The target was a bacterial XRE family transcriptional regulator.

Target sequence: MGNKYTVPLNVGAIRESCFRPADKWTPPTGDELRYLLENVLNLSQEGLARHVGVNGRTVRRWVNGESDIAYSVWCILCIDAGLPPIWK

Starting antibody Fv, with heavy (HC) and light (LC) chains each numbered sequentially: VH: QVHLVQSGAEVKKPGASVKVSCKASGYDFNVYQIHWVRQAPGQRLEWMGWINIRLGSTRYSQKFQDRVTITRDTSASTAYMELSSLRSEDTAVYYCALRQLYYPPGGLDIWGQGTMVTVSS VL: DIVMTQSPDSLAVSLGERATINCKSSQNLQFGDSKNIFLAWYQQKPGQPPKLLFYWASTRASGVPDRFSGSGSGTDFTLTISSLQAEDVAVYYCHQYLRPSRTFGGGTKVEIK

Structure prediction before any mutation:
């Protein structure tokens, strides 16, 4: 009846393996993180930093691919994107 | 069945503002992006901006960023678009449309009926 | 912003004949290592809101007849109506959703010859 869309395993440009429990998880690339920020969340890099309580240099390193986003932070962003908990 | 119902037609004078509402009925309002697109008579579709309903975060077209404000009231399942400093060139049909964040992930697949805004002296 | 250019501006086609609409983007609409192409097609009849026909360039939206097909990659895209019907008289728009600042093509008006 109403819209019962389930969470897709593929969120646009983001690989399905990014939406798995921690032991089967692939960290998103910087490009995949940018896609989520810009096209799903409407968050700037500064906005992400404020949202999850890290400094801007940390976010820049994630977006540049210099380090991986923490799984727990990614889980928060997935909840913000309207996905069910990916850790289950 | 997700459904978007917009507020009625408006006639405005130059320099005024207009606020168009877009009420959603259906499943969880918080999982949508609401986009605003306008179309002047005989002209192309023109994207104005969008809002992430859950976060309240917005993004605006560079053309409109100084004049447009997009907001929402989650308790009323309603998004709003306000365009200020109206000019005759702002005469158009204003649409709200939603993009589902998951599936199908691509385009704007549900549209409101449109709101005609006429700006005339 | 990504500029979307459609051709032709208008197209007159006999009933049952093929209609071909072209769209060119100023930038590649594929993202990173993803195979997804961030291109959609819309049909708009007079007095109606646009109706989504295709997303991911070639994936048919629900309820879209088989005579419609979407194709292309990179910067060049095509919407084809293999056998034009009377109800297909409309303006067709391409749309990119790769960049946050969304853009539409100028539209292609399809008429019966």
């Amino acid at each position: 009846m109403g819209n019962k869309y389930t969470v897709p395993l593929n969120v646009g440009a983001i690989r399905e393996s990014c939406f798995r429990p921690a032991d089967k998880w692939t960290p998103p690339t910087g490009d995949e993180l940018r896609y989520l920020l810009e096209n799903v969340l409407n968050l700037s890099q500064e906005g992400l930093a404020r949202h999850v309580g890290v400094n801007g240099r940390t976010v820049r390193r994630w977006v540049n691919g210099e380090s991986d986003i923490a799984y727990s932070v990614w889980c928060i962003l997935c909840i913000d994107a309207g996905l069910p908990p990916i850790w289950k | 069945q997700v459904h978007l119902v917009q507020s009625g037609a408006e006639v405005k004078k130059p320099g005024a503002s207009v606020k168009v509402s877009c009420k959603a009925s259906g499943y969880d309002f918080n999982v949508y992006q609401i986009h605003w697109v306008r179309q002047a008579p005989g002209q192309r579709l023109e994207w104005m901006g969008w809002i992430n309903i859950r976060l309240g975060s917005t993004r605006y077209s560079q053309k409109f960023q100084d004049r447009v404000t997009i907001t929402r009231d989650t308790s009323a399942s309603t998004a709003y678009m306000e365009l200020s400093s109206l000019r005759s060139e702002d005469t158009a049909v204003y649409y709200c449309a939603l993009r589902q964040l998951y599936y199908p992930p691509g385009g704007l697949d549900i549209w409101g009926q449109g709101t005609m805004v006429t700006v005339s002296s | 912003d990504i500029v979307m250019t459609q051709s032709p501006d208008s197209l007159a086609v006999s009933l049952g004949e093929r209609a071909t609409i072209n769209c060119k983007s100023s930038q590649n609409l594929q993202f990173g290592d993803s195979k997804n192409i961030f291109l959609a097609w819309y049909q708009q009849k007079p007095g109606q809101p646009p109706k989504l026909l295709f997303y991911w360039a070639s994936t048919r939206a629900s309820g879209v007849p088989d005579r419609f097909s979407g194709s292309g990659s990179g910067t060049d895209f095509t919407l084809t109506i293999s056998s034009l019907q009377a109800e297909d008289v409309a303006v067709y728009y391409c749309h990119q959703y790769l960049r946050p600042s969304r853009t539409f093509g100028g539209g292609t008006k399809v008429e019966i010859k």

All structures and effects on binding described here were computed rather than measured.

## Design 1: HC R99G and P105S

HC R99 hydrogen-bonded to the backbone of target N39, while HC P105 grazed target N10 and G12. Modelled with the target, the variant seemed to bind about as well as the starting antibody, which remained the reference, the best design so far. Neither new residue kept a steady contact and the pose shifted, suggesting that the arginine was dispensable.

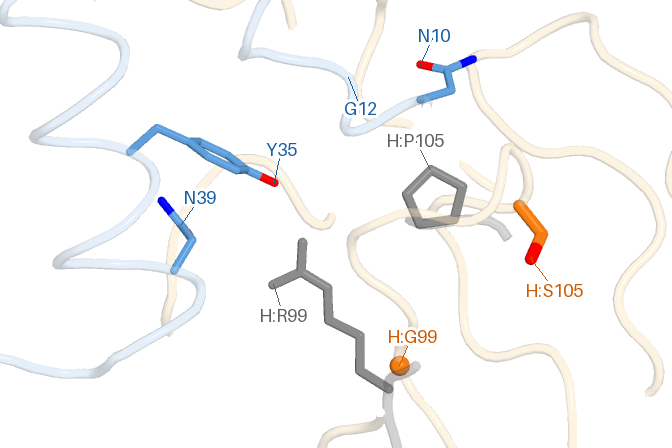
HC R99G and P105S near target N10, G12, Y35 and N39, with old side chains gray, new ones orange and target residues blue. In every panel, a dashed line is a polar contact in that particular model; a bond that most other predictions lack is treated as absent in the text.

## Design 2: HC Y32F and LC G32Y

HC Y32 had no steady target contact, and LC G32 only brushed target D31. Given these mutations, predicted binding stayed about level. The pose shifted, but neither new ring settled against the target, probably explaining the lack of gain.

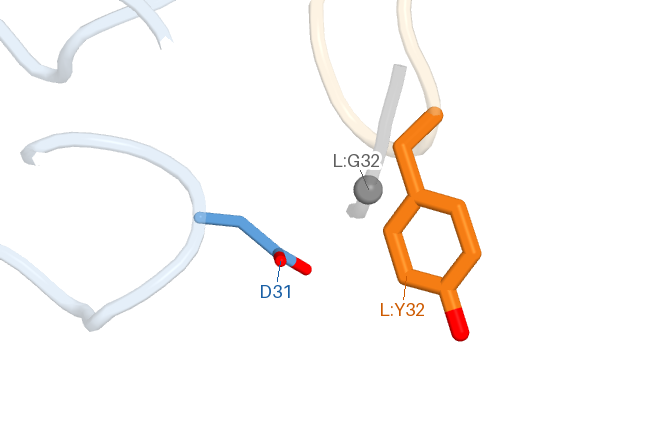
LC G32Y beside target D31.

## Design 3: HC S57T and LC L98V

HC S57, in CDR-H2, hydrogen-bonded to the backbone of target L41 and packed against N42. LC L98 grazed target N39. In this variant, the modelled association was stronger, and it became the reference. Both new residues kept the old contacts, threonine retaining a hydroxyl. Elsewhere, HC Y102 reached target P84 and LC F31 reached target R34, so the benefit may have been indirect.

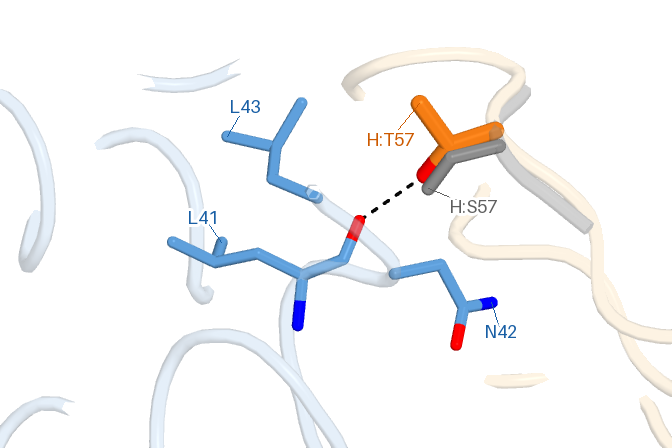
HC S57T with target L41, N42 and L43.

## Design 4: HC R54H and LC V98I

HC R54 packed against target I79 and D80 and hydrogen-bonded to the I79 backbone. LC V98 lay lightly against target N39. Taking on these mutations brought a large predicted loss of binding. HC H54 merely brushed target D80, while LC I98 grazed target Y35 and N39. The rigid imidazole may have been poorly placed to bond to the backbone, although the isoleucine could have shared the blame.

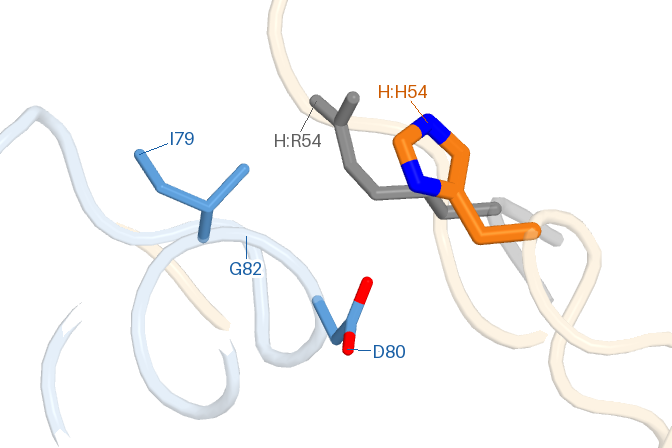
HC R54H with target I79, D80 and G82.

## Design 5: HC N30T and R54N

HC N30 had no steady contact, whereas HC R54 engaged target I79 and D80. The variant showed essentially unchanged predicted binding. HC T30 remained unengaged, but HC N54 hydrogen-bonded to the target D80 backbone, and HC Q33 and R99 gained backbone bonds nearby. A small amide could apparently stand in for arginine, making positive charge unnecessary here.

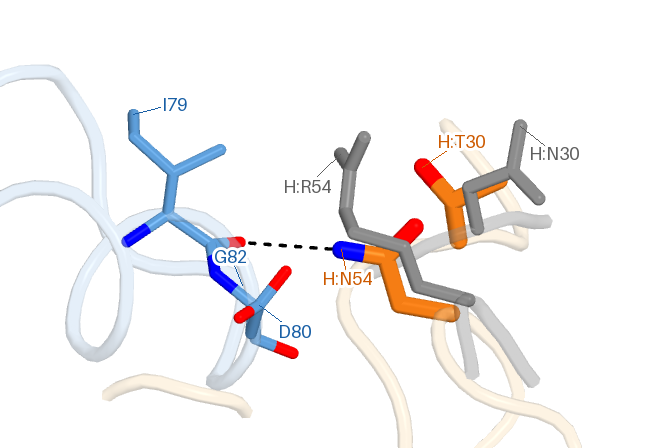
HC R54N and N30T with target I79, D80 and G82.

## Design 6: HC Y102F and LC F31Y

HC Y102, in CDR-H3, rested on target L83 and P84, and LC F31, in CDR-L1, on target D31, R34 and Y35. In the modelled complex, the variant seemed no different as a binder. HC F102 packed among target V11, F19, A81 and L83, and LC Y31 bonded to the target Y35 backbone. LC F38 lost contact with target A13, but the contacts did not clearly explain the tie.

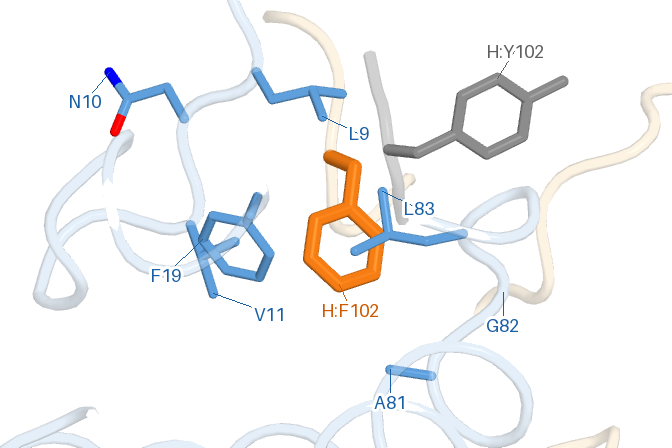
HC Y102F among target V11, F19, A81 and L83.

## Design 7: HC R54N and LC Q30R

HC R54 bonded to the target I79 backbone, while LC Q30 made no steady contact. With these mutations, computed binding held roughly level. HC N54 bonded to the backbones of target I79 and D80, probably replacing what arginine had supplied. LC R30 found no partner.

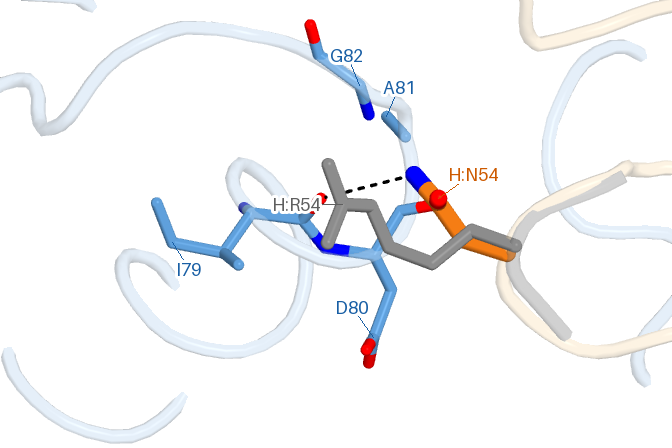
HC R54N with target I79, D80, A81 and G82.

## Design 8: HC R54N and P104E

HC R54 lay against target I79 and D80, and HC P104 skimmed target P8 and N10. The variant's predicted association was about as strong as the reference's. HC N54 again bonded to the target I79 and D80 backbones, while HC E104 only grazed target V11. The exchange appeared to trade like for like.

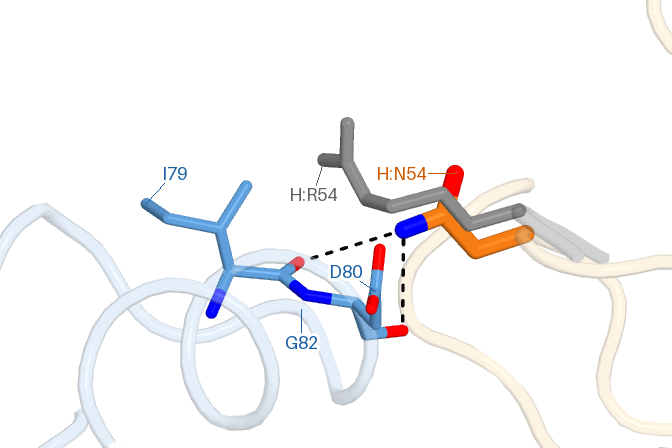
HC R54N beside target I79, D80 and G82.

## Design 9: HC L101Y and Y103P

HC L101 packed against target V40 and A81, and HC Y103 against target V7. Adopting these mutations made no appreciable difference to predicted binding. HC Y101 made only glancing contacts, and HC P103 no steady ones. HC Q33, R99 and Y102 also lost interactions, perhaps offset by HC N52 bonding to the target D80 backbone and LC P100 packing against target N39.

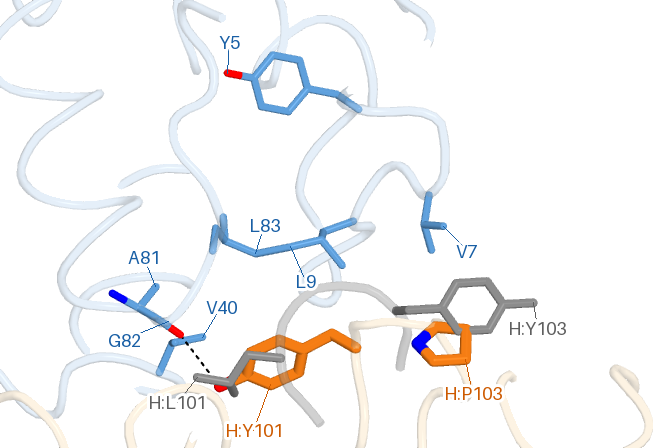
HC L101Y and Y103P near target V7, V40, A81 and L83.

## Design 10: HC R59H and L101V

HC R59 brushed target E38 and N42, while HC L101 covered target V40 and A81. The variant showed much the same computed binding. HC H59 still grazed target N42, and HC V101 retained target V40, suggesting that a smaller aliphatic side chain sufficed there.

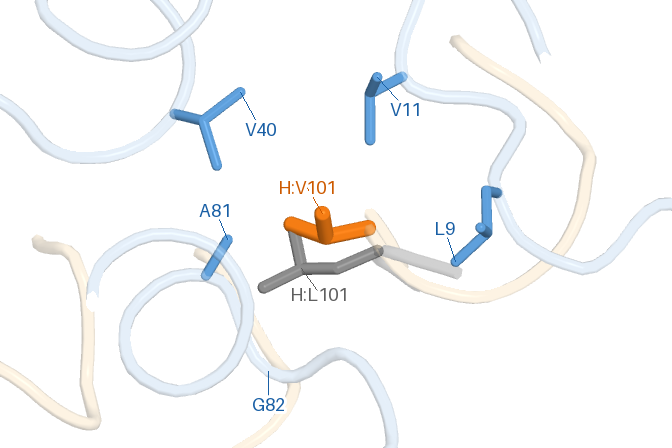
HC L101V near target V40 and A81.

## Design 11: HC V31S and R99E, LC F31Y

HC V31 packed against target G82, HC R99 hydrogen-bonded to target Y35, and LC F31 lay on target D31, R34 and Y35. Modelled in complex, the variant seemed a stronger binder, and it became the reference.

HC S31 only grazed target G82, and HC E99 had no steady contact. LC Y31 packed against target A13 and Y35 and bonded to the Y35 backbone, as tyrosine's hydroxyl allows. The HC T58 backbone gained a bond to target N42, and LC P100 met target N39. Since LC F31Y had also appeared in the neutral design 6, the gain may have depended on the combination.

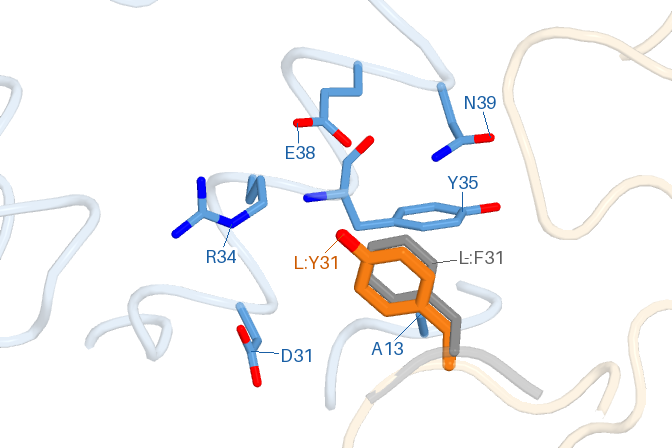
LC F31Y with target A13, D31, R34 and Y35.

## Design 12: HC L55A and Y102F

HC L55 packed against target L41, L43 and D80, and HC Y102 against target L9 and L83. Given these mutations, predicted binding rose, and both were carried forward.

HC A55 kept only light contacts. HC F102 nestled among target V11, F19, L36, A81 and L83 and formed a backbone-to-backbone bond with target N10. Without a hydroxyl to bury, the ring probably suited this nonpolar patch, though the same mutation had brought no gain in design 6. The smaller alanine may also have let CDR-H2 resettle: HC T57 now packed against target L41, and HC R54 moved from target D80 to G82.

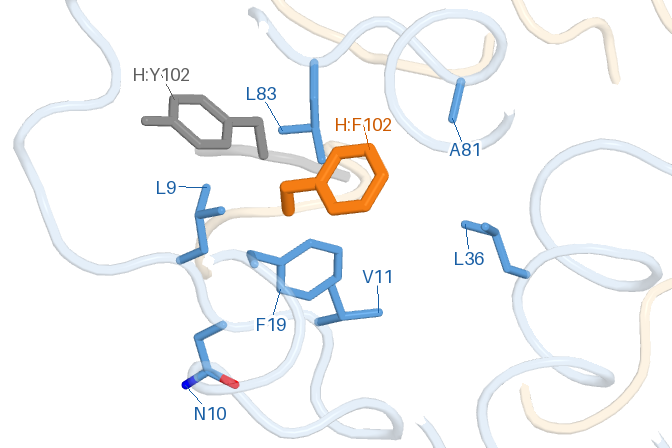
HC Y102F with target N10, V11, F19, L36, A81 and L83.

## Design 13: HC D28Y and N52Y, LC Y31T

HC D28 brushed target K4, and HC N52 bonded to the target V40 backbone. LC Y31 packed against target D31 and Y35 and bonded to their backbones. In this variant, the modelled association was far weaker than in the reference.

LC T31 retained only packing against target D31, and HC Y28 had no steady contact. HC Y52 bonded to the target A81 backbone instead, while HC Q33 and W50 lost their hold on target V40. Both the missing light-chain ring and the added bulk at HC 52 were plausible causes.

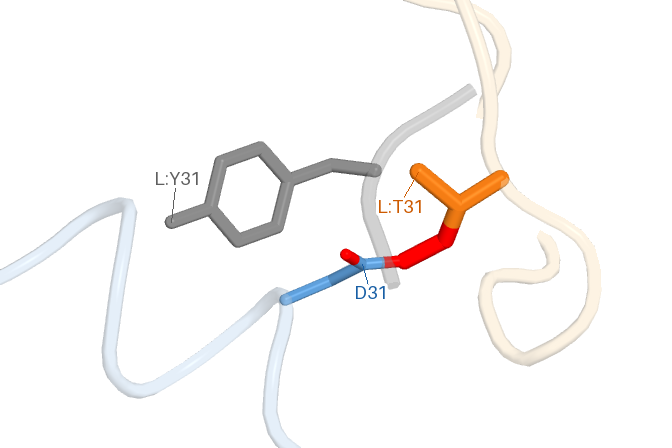
LC Y31T beside target D31, with the old binder laid onto the new pose.

## Design 14: HC R54N and P104E

HC R54 now packed against target A81 and G82 without a hydrogen bond, and HC P104 had no steady contact. Taking on these mutations improved predicted binding, giving a new reference.

HC N54 bonded to the target I79 and D80 backbones, and HC E104 packed against target N10. The same pair had been neutral in design 8, where arginine already bonded to the backbone. Here asparagine supplied bonds that were missing and glutamate found a closer contact, which probably explained the difference.

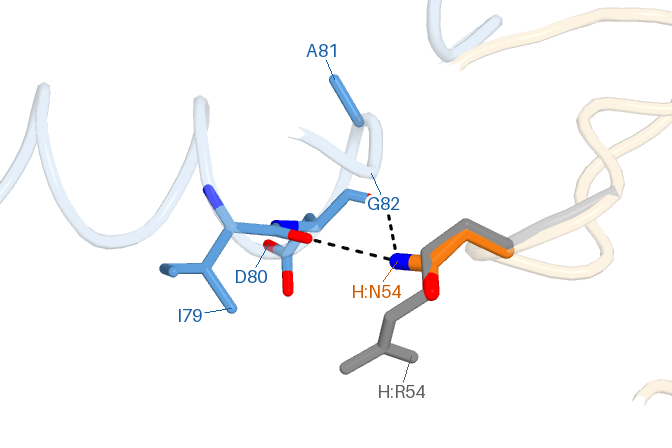
HC R54N against target I79, D80, A81 and G82.

## Design 15: LC S34E and Y97A

LC S34 hydrogen-bonded to the target G12 backbone, and LC Y97 grazed target N39. The variant showed poorer predicted binding. LC A97 still brushed target N39, but LC E34 lost steady contact, and LC K35 came close to the like-charged target R15. The lost bond and this repulsion may both have contributed.

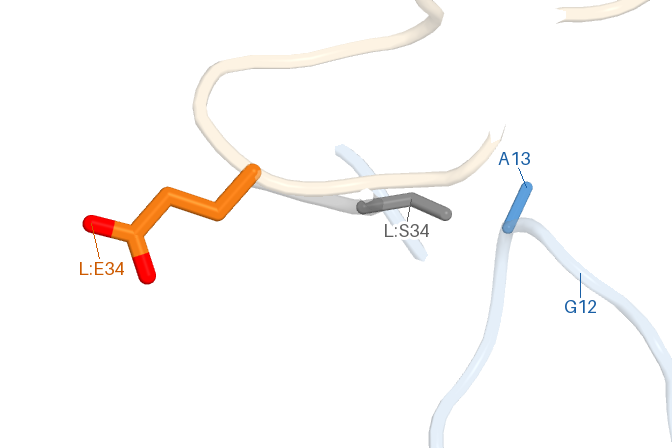
LC S34E near target G12 and A13.

## Design 16: HC N30D and Y103D

HC N30 skimmed target A81 and G82, while HC Y103 packed against target P8. Modelled with the target, the variant seemed a much weaker binder. HC D103 only grazed target L9 and V11, HC D30 brushed target G82, and HC R59 lost its packing against target N42. Because proline had been tolerated at HC 103 earlier, placing carboxylates beside nonpolar surface was a likelier cause than losing the ring alone.

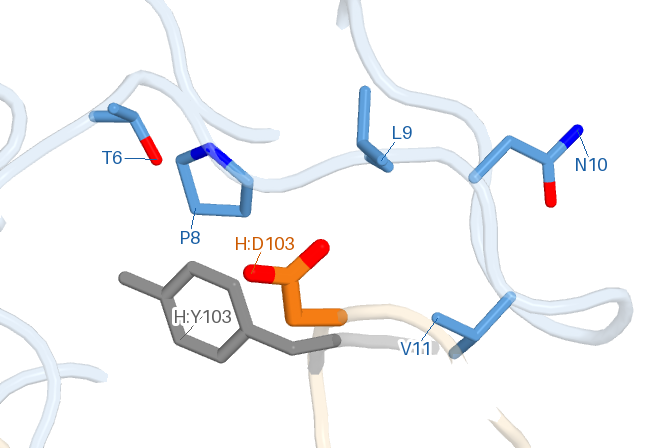
HC Y103D near target P8, L9, N10 and V11.

## Design 17: HC L101H and Y103V

HC L101 rested on target V40, and HC Y103 on target P8. With these mutations, computed binding dropped sharply. HC H101 moved to target L83, and HC V103 to target V11, F19 and L83. HC F102 lost target F19, and HC Q33 its bond to target N39. The loop had apparently rearranged, with valine taking over part of the phenylalanine's site.

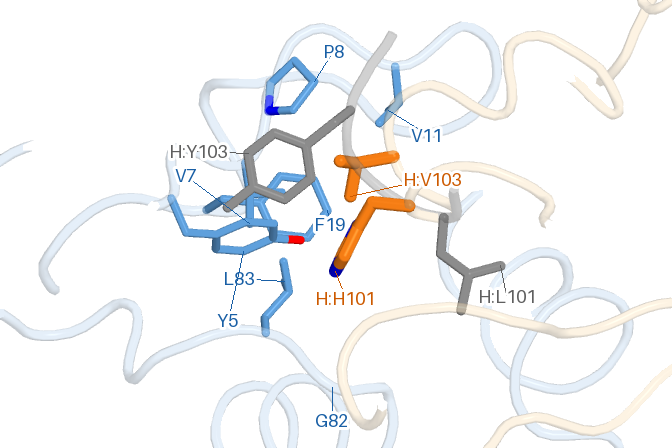
HC Y103V and L101H near target P8, V11, F19 and L83, with the old binder laid onto the new pose.

## Design 18: HC T58N and F102L, LC Y31L

The HC T58 backbone bonded to target N42, HC F102 packed against target F19, L36, A81 and L83, and LC Y31 bonded to the target D31 and Y35 backbones. The variant's predicted association was far weaker than the reference's.

HC N58 kept the backbone bond, but HC L102 no longer reached target L36 or A81. LC L31 lost the hydrogen bonds, and LC S34 also released target G12. Leucine probably filled these aromatic sites less well, although the effects could not be separated.

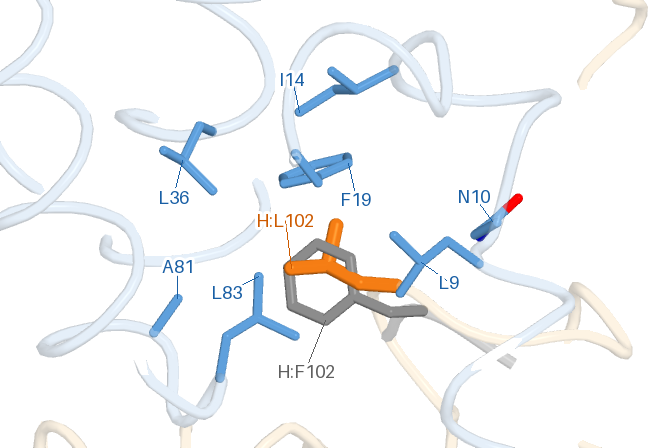
HC F102L with target N10, F19, L36, A81 and L83.

## What the target wants

Design 14 was the best overall, with a confidently modelled interface and far better predicted binding than the start. It carried HC V31S, R54N, L55A, S57T, R99E, Y102F and P104E, with LC F31Y and L98V.

Final sequence: VH: QVHLVQSGAEVKKPGASVKVSCKASGYDFNSYQIHWVRQAPGQRLEWMGWININAGTTRYSQKFQDRVTITRDTSASTAYMELSSLRSEDTAVYYCALEQLFYEPGGLDIWGQGTMVTVSS VL: DIVMTQSPDSLAVSLGERATINCKSSQNLQYGDSKNIFLAWYQQKPGQPPKLLFYWASTRASGVPDRFSGSGSGTDFTLTISSLQAEDVAVYYCHQYVRPSRTFGGGTKVEIK

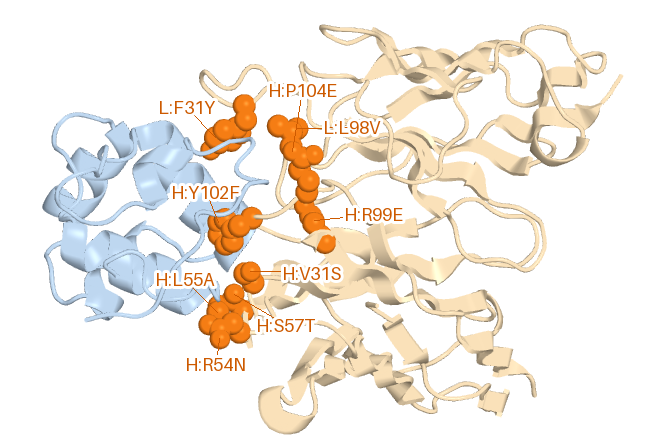
The final complex, with the target pale blue, the binder pale orange and side chains that differ from the start as orange spheres.

The predictions favored an aromatic side chain at HC 102, with phenylalanine filling the patch formed by target F19, L36, A81 and L83. It was flanked by leucine at HC 101 on target V40 and tyrosine at HC 103 on target P8. Tyrosine at LC 31 both covered and hydrogen-bonded to the helix bearing target D31 and Y35.

Exposed target backbone favored compact polar partners: HC Q33, N52 and T57 along target N39 to L41, HC N54 at target I79 and D80, and LC S34 and N36 at target G12. HC W50 supplied broad packing over target N39 to N42. Arginine was not needed at HC 54 or 99.

The predictions disfavored combinations that removed the ring at LC 31 or HC 102, enlarged HC 52, put histidine at HC 54 or 101, or placed acids at LC 34 or HC 30 and 103. These warnings applied to mutations made together, and a pair that was neutral in one background could help in another.